The target is an MmcQ/YjbR family DNA-binding protein from Acidobacteriota, possibly a single domain of it.

Target sequence: MDFDTVRKIGLALPGVEESTAYGSPALKVHGKLLAGIAVNRSAEPGSLGVCVDFDDRAELLAADPDVYYVTDHYVPHNVVLVRLSRVNPDVLRDLLGMAHKFVTRNVAPRPPARKRRRLGPRKTNKSHIPRG

Starting minibinder: SRRIPRKYRKAYREFREDLKIFLKLLEKILRTGKLTRKQRRTLREVIKIIRKALRDGPESFNVQDVSEYSNELMRIAKKYPELYYIMENALQYI

Predicted complex (target, then binder):
Amino acid sequence: MDFDTVRKIGLALPGVEESTAYGSPALKVHGKLLAGIAVNRSAEPGSLGVCVDFDDRAELLAADPDVYYVTDHYVPHNVVLVRLSRVNPDVLRDLLGMAHKFVTRNVAPRPPARKRRRLGPRKTNKSHIPRG
Amino acid sequence: SRRIPRKYRKAYREFREDLKIFLKLLEKILRTGKLTRKQRRTLREVIKIIRKALRDGPESFNVQDVSEYSNELMRIAKKYPELYYIMENALQYI
């Protein structure tokens, strides 16, 4: 699978746009990184970096290690590496949907122009205990 | 920090050290560099994010917090080649 297919799938998601990250093709939503061609030299050629939370990454790595992987460089980042030659468009669509949900969950504090002090995010999934 | 799997502890330890090096370099550039007002603001925001990660633990770092500054950081790095190499090796999160 090539980036043209990744682009088409990603652009169908609400608010996704083409951009760049570190000089390489990327998809962003509301200015936040969604996915991009993996450019770090630890990544295999033909890899896509996709932004996901650490619990989802752990599940993906366990479920299909032939498709999903991580290197030491990427371990600390909310990114899973995807071998594009090993994934079909339906799987990629589900993955980018999962990534979109992760990236957009923190989007939009209330408009700052009418700033008022309210309690912080009503709730945060950060307090959940990950199932290890 | 206790949520870091044992197999990943070395990678997180290395990331924490890279953040310390990156922070020192950003602080030096902010203190001594010839930067636009926008570039100074960008460095202050990135420094704040890195300090929070060092304070709260590297597993609290979120790549989306930095992603909106990545293009301006690359412009600053054209003036300061040390920044370019550190960004490429430490913070190139895709």

All structures and binding effects described here are model predictions, and experiments might show otherwise.

## Variant 1

The binder substitutions Ala11→Gly and Asn89→Gln together ranked lower than the parent, the best design so far. In helix 1, Ala11 had rested against target Asp72 and Val75, whereas Gly11 only grazed Asp72 and Pro76. Gln89 kept the backbone hydrogen bond to target His73. Elsewhere, binder Lys10 gained a salt bridge to target Asp72, but binder Glu14 came close to that same negative charge. Glycine removes a methyl group and tends to destabilize helices, a plausible cost, although neither substitution was tested alone.

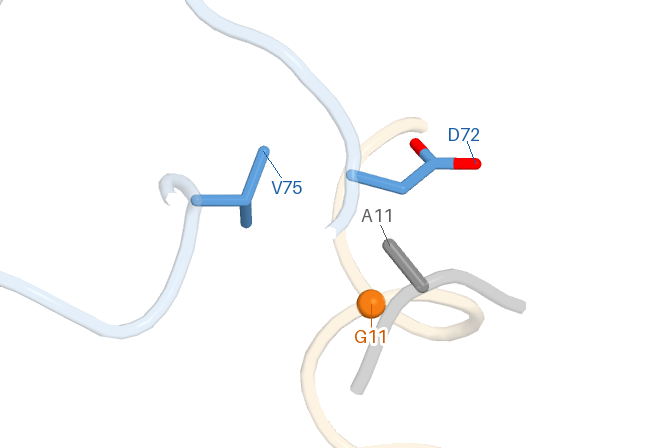
Ala11→Gly near target Asp72 and Val75, with the old side chain in gray, the new one in orange and target residues in blue. Here and below, any dashes link polar atoms that lie close in one sampled model; the text goes by what most predictions agree on, which may be fewer bonds.

## Variant 2

Lys7→Arg with Asp56→Glu left the ranking about the same. These positions, in binder helices 1 and 2, had no persistent contact with the target before or after, and both substitutions preserved charge.

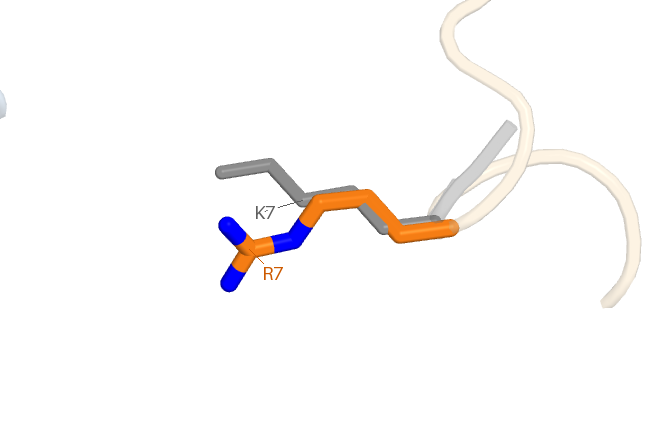
Lys7→Arg, with no target residue near enough to be drawn.

## Variant 3

Ala90→Tyr ranked higher and became the new parent. Ala90, in helix 4, had brushed target His73 and His77, and the much larger tyrosine only brushed His73. Binder Phe61 gained contact with target His77, while binder Ser67 lost its hydrogen bond to the backbone of target Leu33. The ring may have helped indirectly by adjusting how the binder sat, but its own contacts did not explain the gain.

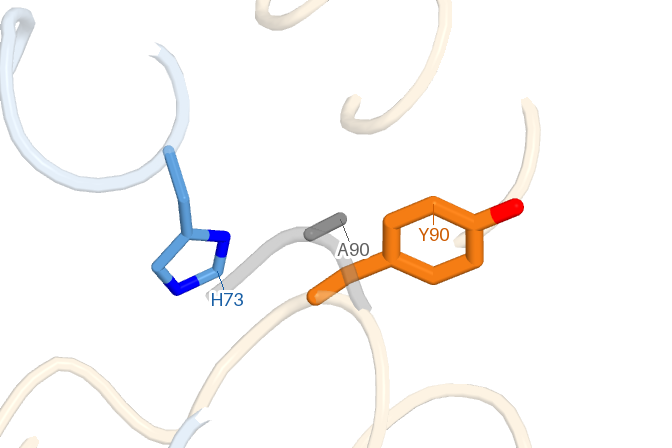
Ala90→Tyr beside target His73.

## Variant 4

With Tyr93→Arg, the design ranked lower. Tyr93, in the binder's C-terminal loop, had lain against target His73 and His77. Arginine still touched both and added hydrogen bonds to them, including to the His73 backbone. The new bonds evidently did not compensate, perhaps because a rigid aromatic ring suits these histidines better than a flexible, charged chain that is costly to strip of water.

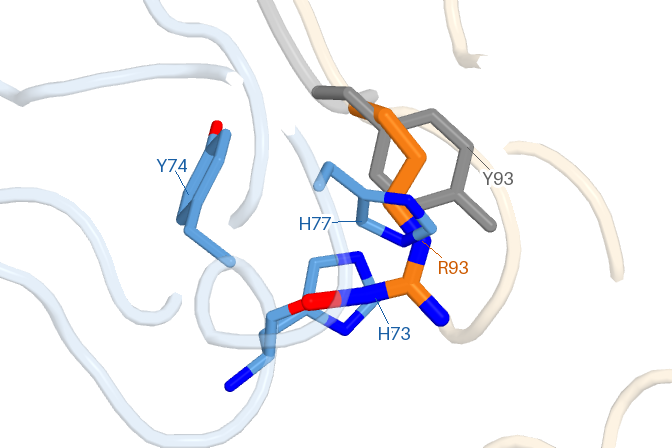
Tyr93→Arg with target His73, Tyr74 and His77, the parent overlaid on the new pose.

## Variant 5

Gln92→Phe ranked about level with the parent, which was retained. In the same loop, Gln92 had contacted target Tyr22 and Val39 and made a backbone hydrogen bond to His73. Phe92 kept only the Tyr22 contact, and binder Ala11 lost touch with target Asp72. Pairing an aromatic ring with Tyr22 may have offset these losses.

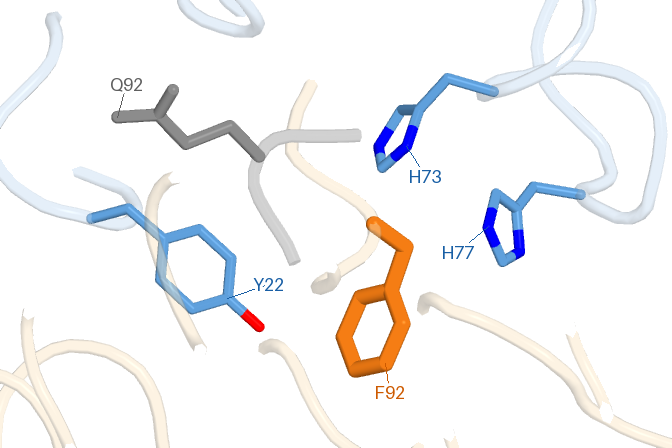
Gln92→Phe with target Tyr22, His73 and His77, the parent overlaid on the new pose.

## Variant 6

Combining Val63→Ile with Tyr93→Arg gave a lower ranking. Val63, in helix 3, had sat against target His77, but the longer isoleucine made only glancing contact with Tyr22, His77 and Val79. Arg93 left the target histidines for Val39, and binder Asp65 gained a salt bridge to target Lys32. Since Tyr93→Arg had already ranked lower alone, the isoleucine's share was unclear.

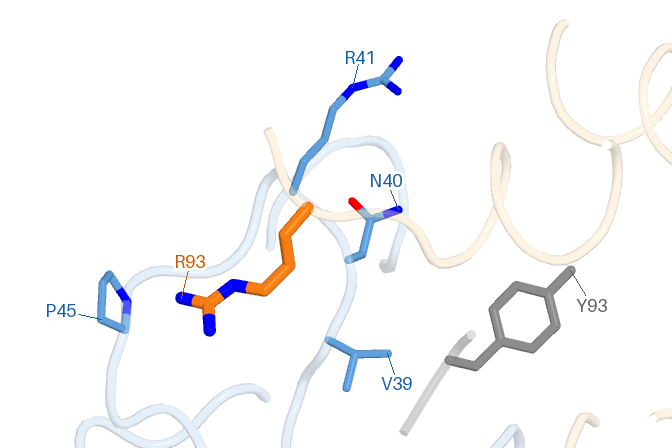
Tyr93→Arg with target Val39, Asn40, Arg41 and Pro45, the parent overlaid on the new pose.

## Variant 7

Ser70→Asp together with Tyr93→Arg produced no real change in rank, and neither was carried forward. In helix 3, Asp70 kept the serine's contact with target Tyr22 and added a salt bridge to target Lys28. Arg93 again traded the histidines for Val39. Binder Ser67 recovered its hydrogen bond to target Leu33, while binder Gln92 lost its bond to target His73. Compared with Variant 4, the result suggested that aspartate offset the arginine's cost, plausibly by pairing with the positive lysine.

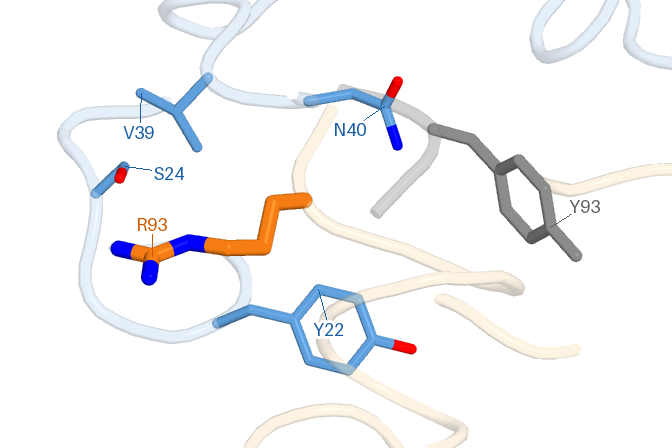
Tyr93→Arg with target Tyr22, Ser24, Val39 and Asn40, the parent overlaid on the new pose.

## Variant 8

Leu91→Phe neither raised nor lowered the ranking appreciably. Leu91, in the C-terminal loop, had hydrogen-bonded to target Tyr22 through its backbone. Phe91 lacked that bond and merely skimmed Tyr22 and His73, so the larger ring found no snug site. The parent kept its leucine.

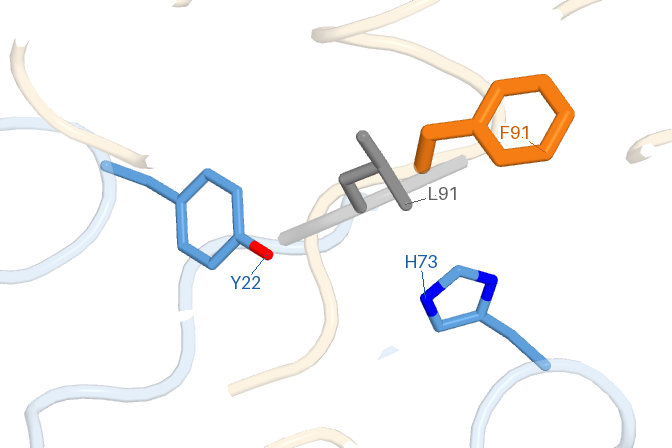
Leu91→Phe near target Tyr22 and His73.

## Variant 9

After Arg2→Glu, the design ranked much as before. Neither residue in this N-terminal loop position held a steady contact with the target, which probably explains why even a charge reversal was tolerated. It was not adopted.

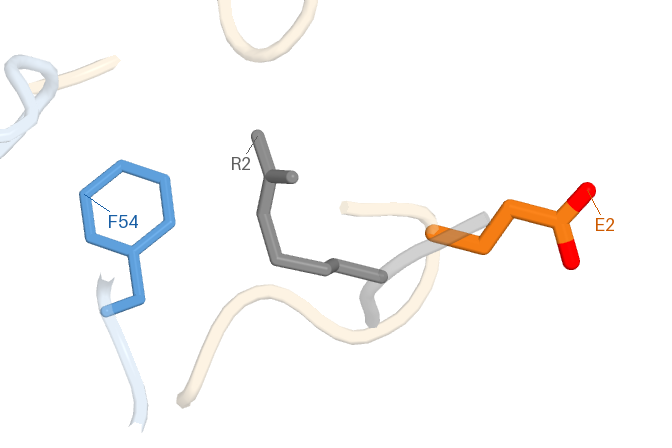
Arg2→Glu in the vicinity of target Phe54.

## Variant 10

Tyr8→Phe ranked lower than the parent. Both rings leaned on target Val75 from helix 1, and binder Ser67 regained its hydrogen bond to target Leu33, so the contacts did not account for the drop. The chemical difference was the tyrosine hydroxyl, which may suit a partly solvent-exposed site or help position the helix.

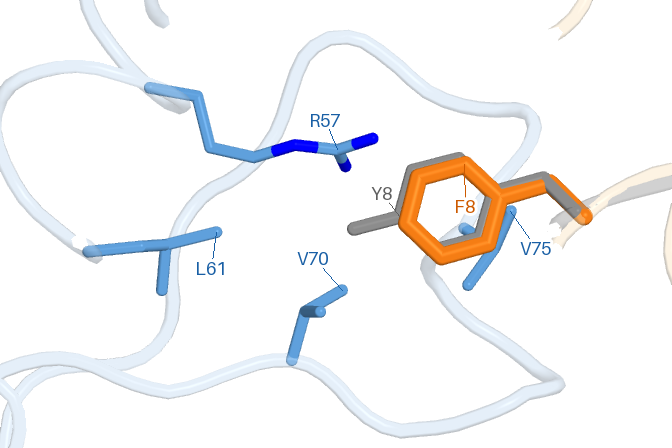
Tyr8→Phe among target Arg57, Leu61, Val70 and Val75.

## Variant 11

Pairing Tyr8→Phe with Gln92→Glu led to a lower rank. Phe8 stayed against target Val75. Glu92, similar in shape to glutamine but negatively charged, preserved the contacts with target Tyr22 and Val39 and the backbone bond to His73. Tyr8→Phe alone could have accounted for the outcome, leaving the effect of glutamate unresolved.

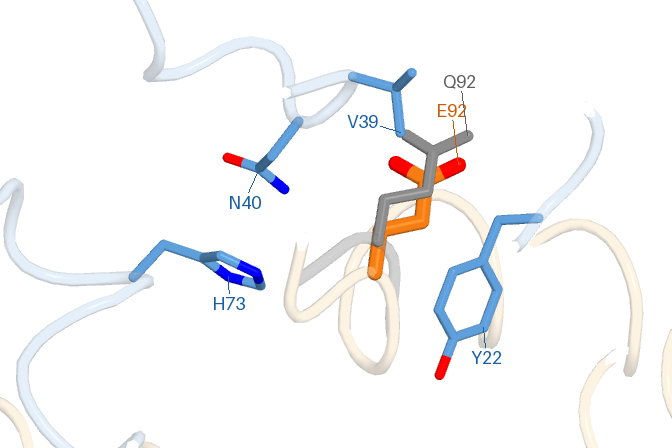
Gln92→Glu with target Tyr22, Val39, Asn40 and His73.

## Variant 12

The substitution Tyr93→Phe ranked lower. The ring stayed on target His77 but lost His73. Binder Ala11 also lost contact with target Asp72, while binder Ser67 regained its bond to target Leu33. Read alongside the arginine variants, this suggested that the site preferred a ring and a polar tip together, as tyrosine provides, although no hydrogen bond from that hydroxyl was seen.

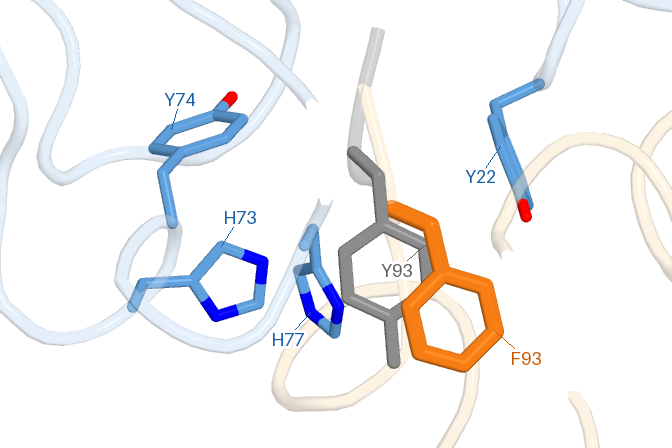
Tyr93→Phe with target Tyr22, His73, Tyr74 and His77.

## Variant 13

Gly33→Lys with Ser70→Asp ranked higher, and both were carried into the new parent. Binder position 33, in a loop, had no lasting target contact as either residue. Asp70 formed the salt bridge with target Lys28 and lay against Ala21, where serine had touched Tyr22.

Helix 3 engaged further: binder Val63 gained contact with target Leu33 and a backbone hydrogen bond to Asn78, and binder Ser67 made a backbone hydrogen bond to target Lys28. Binder Ala11 lost contact with target Asp72. The charge pair may have anchored the helix against the target's strands, in keeping with Variant 7, but a contribution from binder Lys33 could not be excluded.

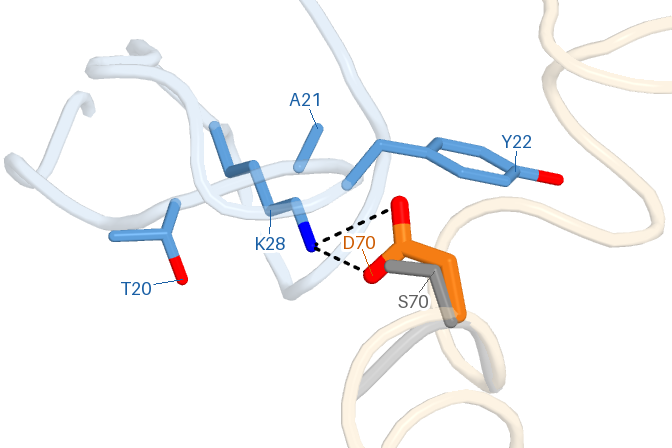
Ser70→Asp with target Thr20, Ala21, Tyr22 and Lys28, the parent overlaid on the new pose.

## Variant 14

On this parent, Val63→Ile plus Tyr93→Arg ranked lower. Val63 had nestled against target Leu33, His77 and Asn78, with a backbone bond to Asn78, whereas Ile63 only grazed Cys51, His77 and Val79. Tyr93 had touched target Tyr22, Leu33 and His77, but Arg93 made just a backbone hydrogen bond to His73. Binder Gln64 and Asn71 lost their bonds to the backbones of target Leu33 and Thr20, respectively. Helix 3 appeared to have loosened, though the cause could not be assigned to either substitution.

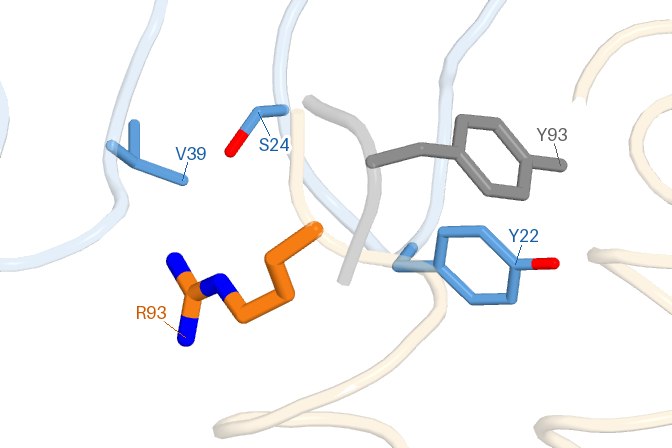
Tyr93→Arg with target Tyr22, Ser24 and Val39, the parent overlaid on the new pose.

## Variant 15

The ranking held roughly steady with Ala11→Pro and Gln92→Phe, so the parent stayed. Pro11 kept contact with target Val75 and added Asp72, and it was tolerated in this pairing despite proline's tendency to disrupt helices. Phe92 retained target Tyr22 and the backbone bond to His73 but gave up Val39 and Asn40, including a hydrogen bond to the latter. Binder Val63 and Leu91 lost their backbone bonds to target Asn78 and Tyr22, respectively. As in Variant 5, position 92 seemed able to accept a ring.

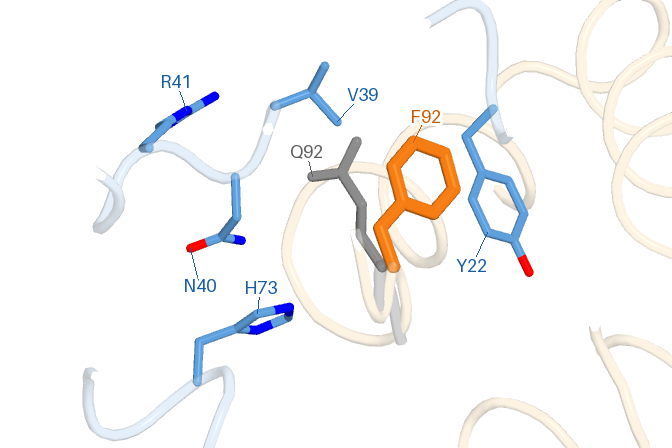
Gln92→Phe with target Tyr22, Val39, Asn40, Arg41 and His73.

## Variant 16

Ala53→Tyr combined with Tyr93→Arg ranked lower. Position 53, in helix 2, made no stable target contact with either side chain. Arg93 kept target His77 but lost Tyr22 and Leu33. Binder Val63 lost its contacts with target Leu33 and His77 and its bond to Asn78, despite being unchanged itself. Gains elsewhere, including a salt bridge from binder Asp65 to target Lys32, did not compensate. Losing Tyr93 was the likelier cause, given Variant 4.

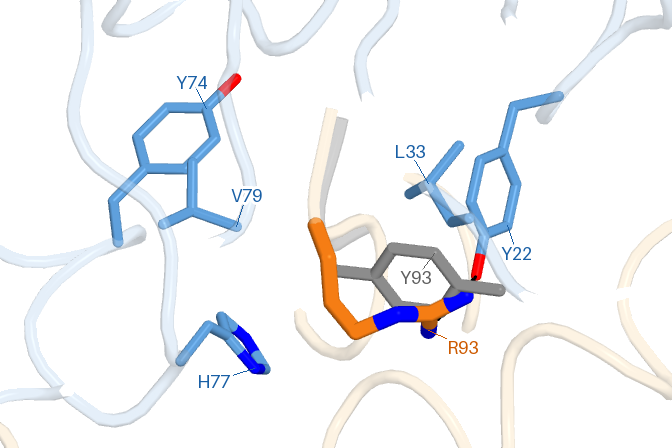
Tyr93→Arg with target Tyr22, Leu33, Tyr74, His77 and Val79, the parent overlaid on the new pose.

## Final design and target preferences

The best design was Variant 13, carrying Gly33→Lys, Ser70→Asp and Ala90→Tyr. It ranked far higher than the starting design, and its interface was predicted with confidence.

Final sequence: SRRIPRKYRKAYREFREDLKIFLKLLEKILRTKKLTRKQRRTLREVIKIIRKALRDGPESFNVQDVSEYDNELMRIAKKYPELYYIMENYLQYI

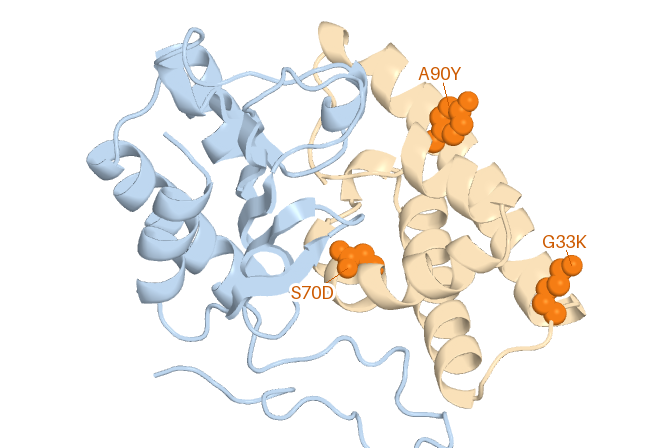
The final complex, with the target in pale blue, the binder in pale orange and side chains that differ from the start as orange spheres.

The predictions favored a binder that gripped with helix 1, helix 3 and the C-terminal loop. In helix 1, Tyr8, Ala11, Tyr12 and Phe15 offered mostly aromatic surfaces to target Val75, Pro76 and His77. In helix 3, the compact Val63 fitted against target Leu33, His77 and Asn78, while acidic Glu68 and Asp70 paired with target Lys32 and Lys28. The helix's polar Gln64, Ser67 and Asn71 hydrogen-bonded to the target backbone.

In the C-terminal loop, tyrosine was favored at position 93, against target Tyr22, Leu33 and His77, while position 92 accepted glutamine or phenylalanine. Ile94, never varied, contacted target Ala21, Tyr22, Gly36 and Gly49 and made backbone hydrogen bonds to Val39, Asn40 and Tyr74. Just before the loop, tyrosine was preferred to alanine at position 90 despite little direct contact.

The predictions disfavored phenylalanine at binder positions 8 and 93 and arginine at 93, even when arginine added hydrogen bonds. Gly11 and Ile63 were suspect too, but appeared only alongside other substitutions.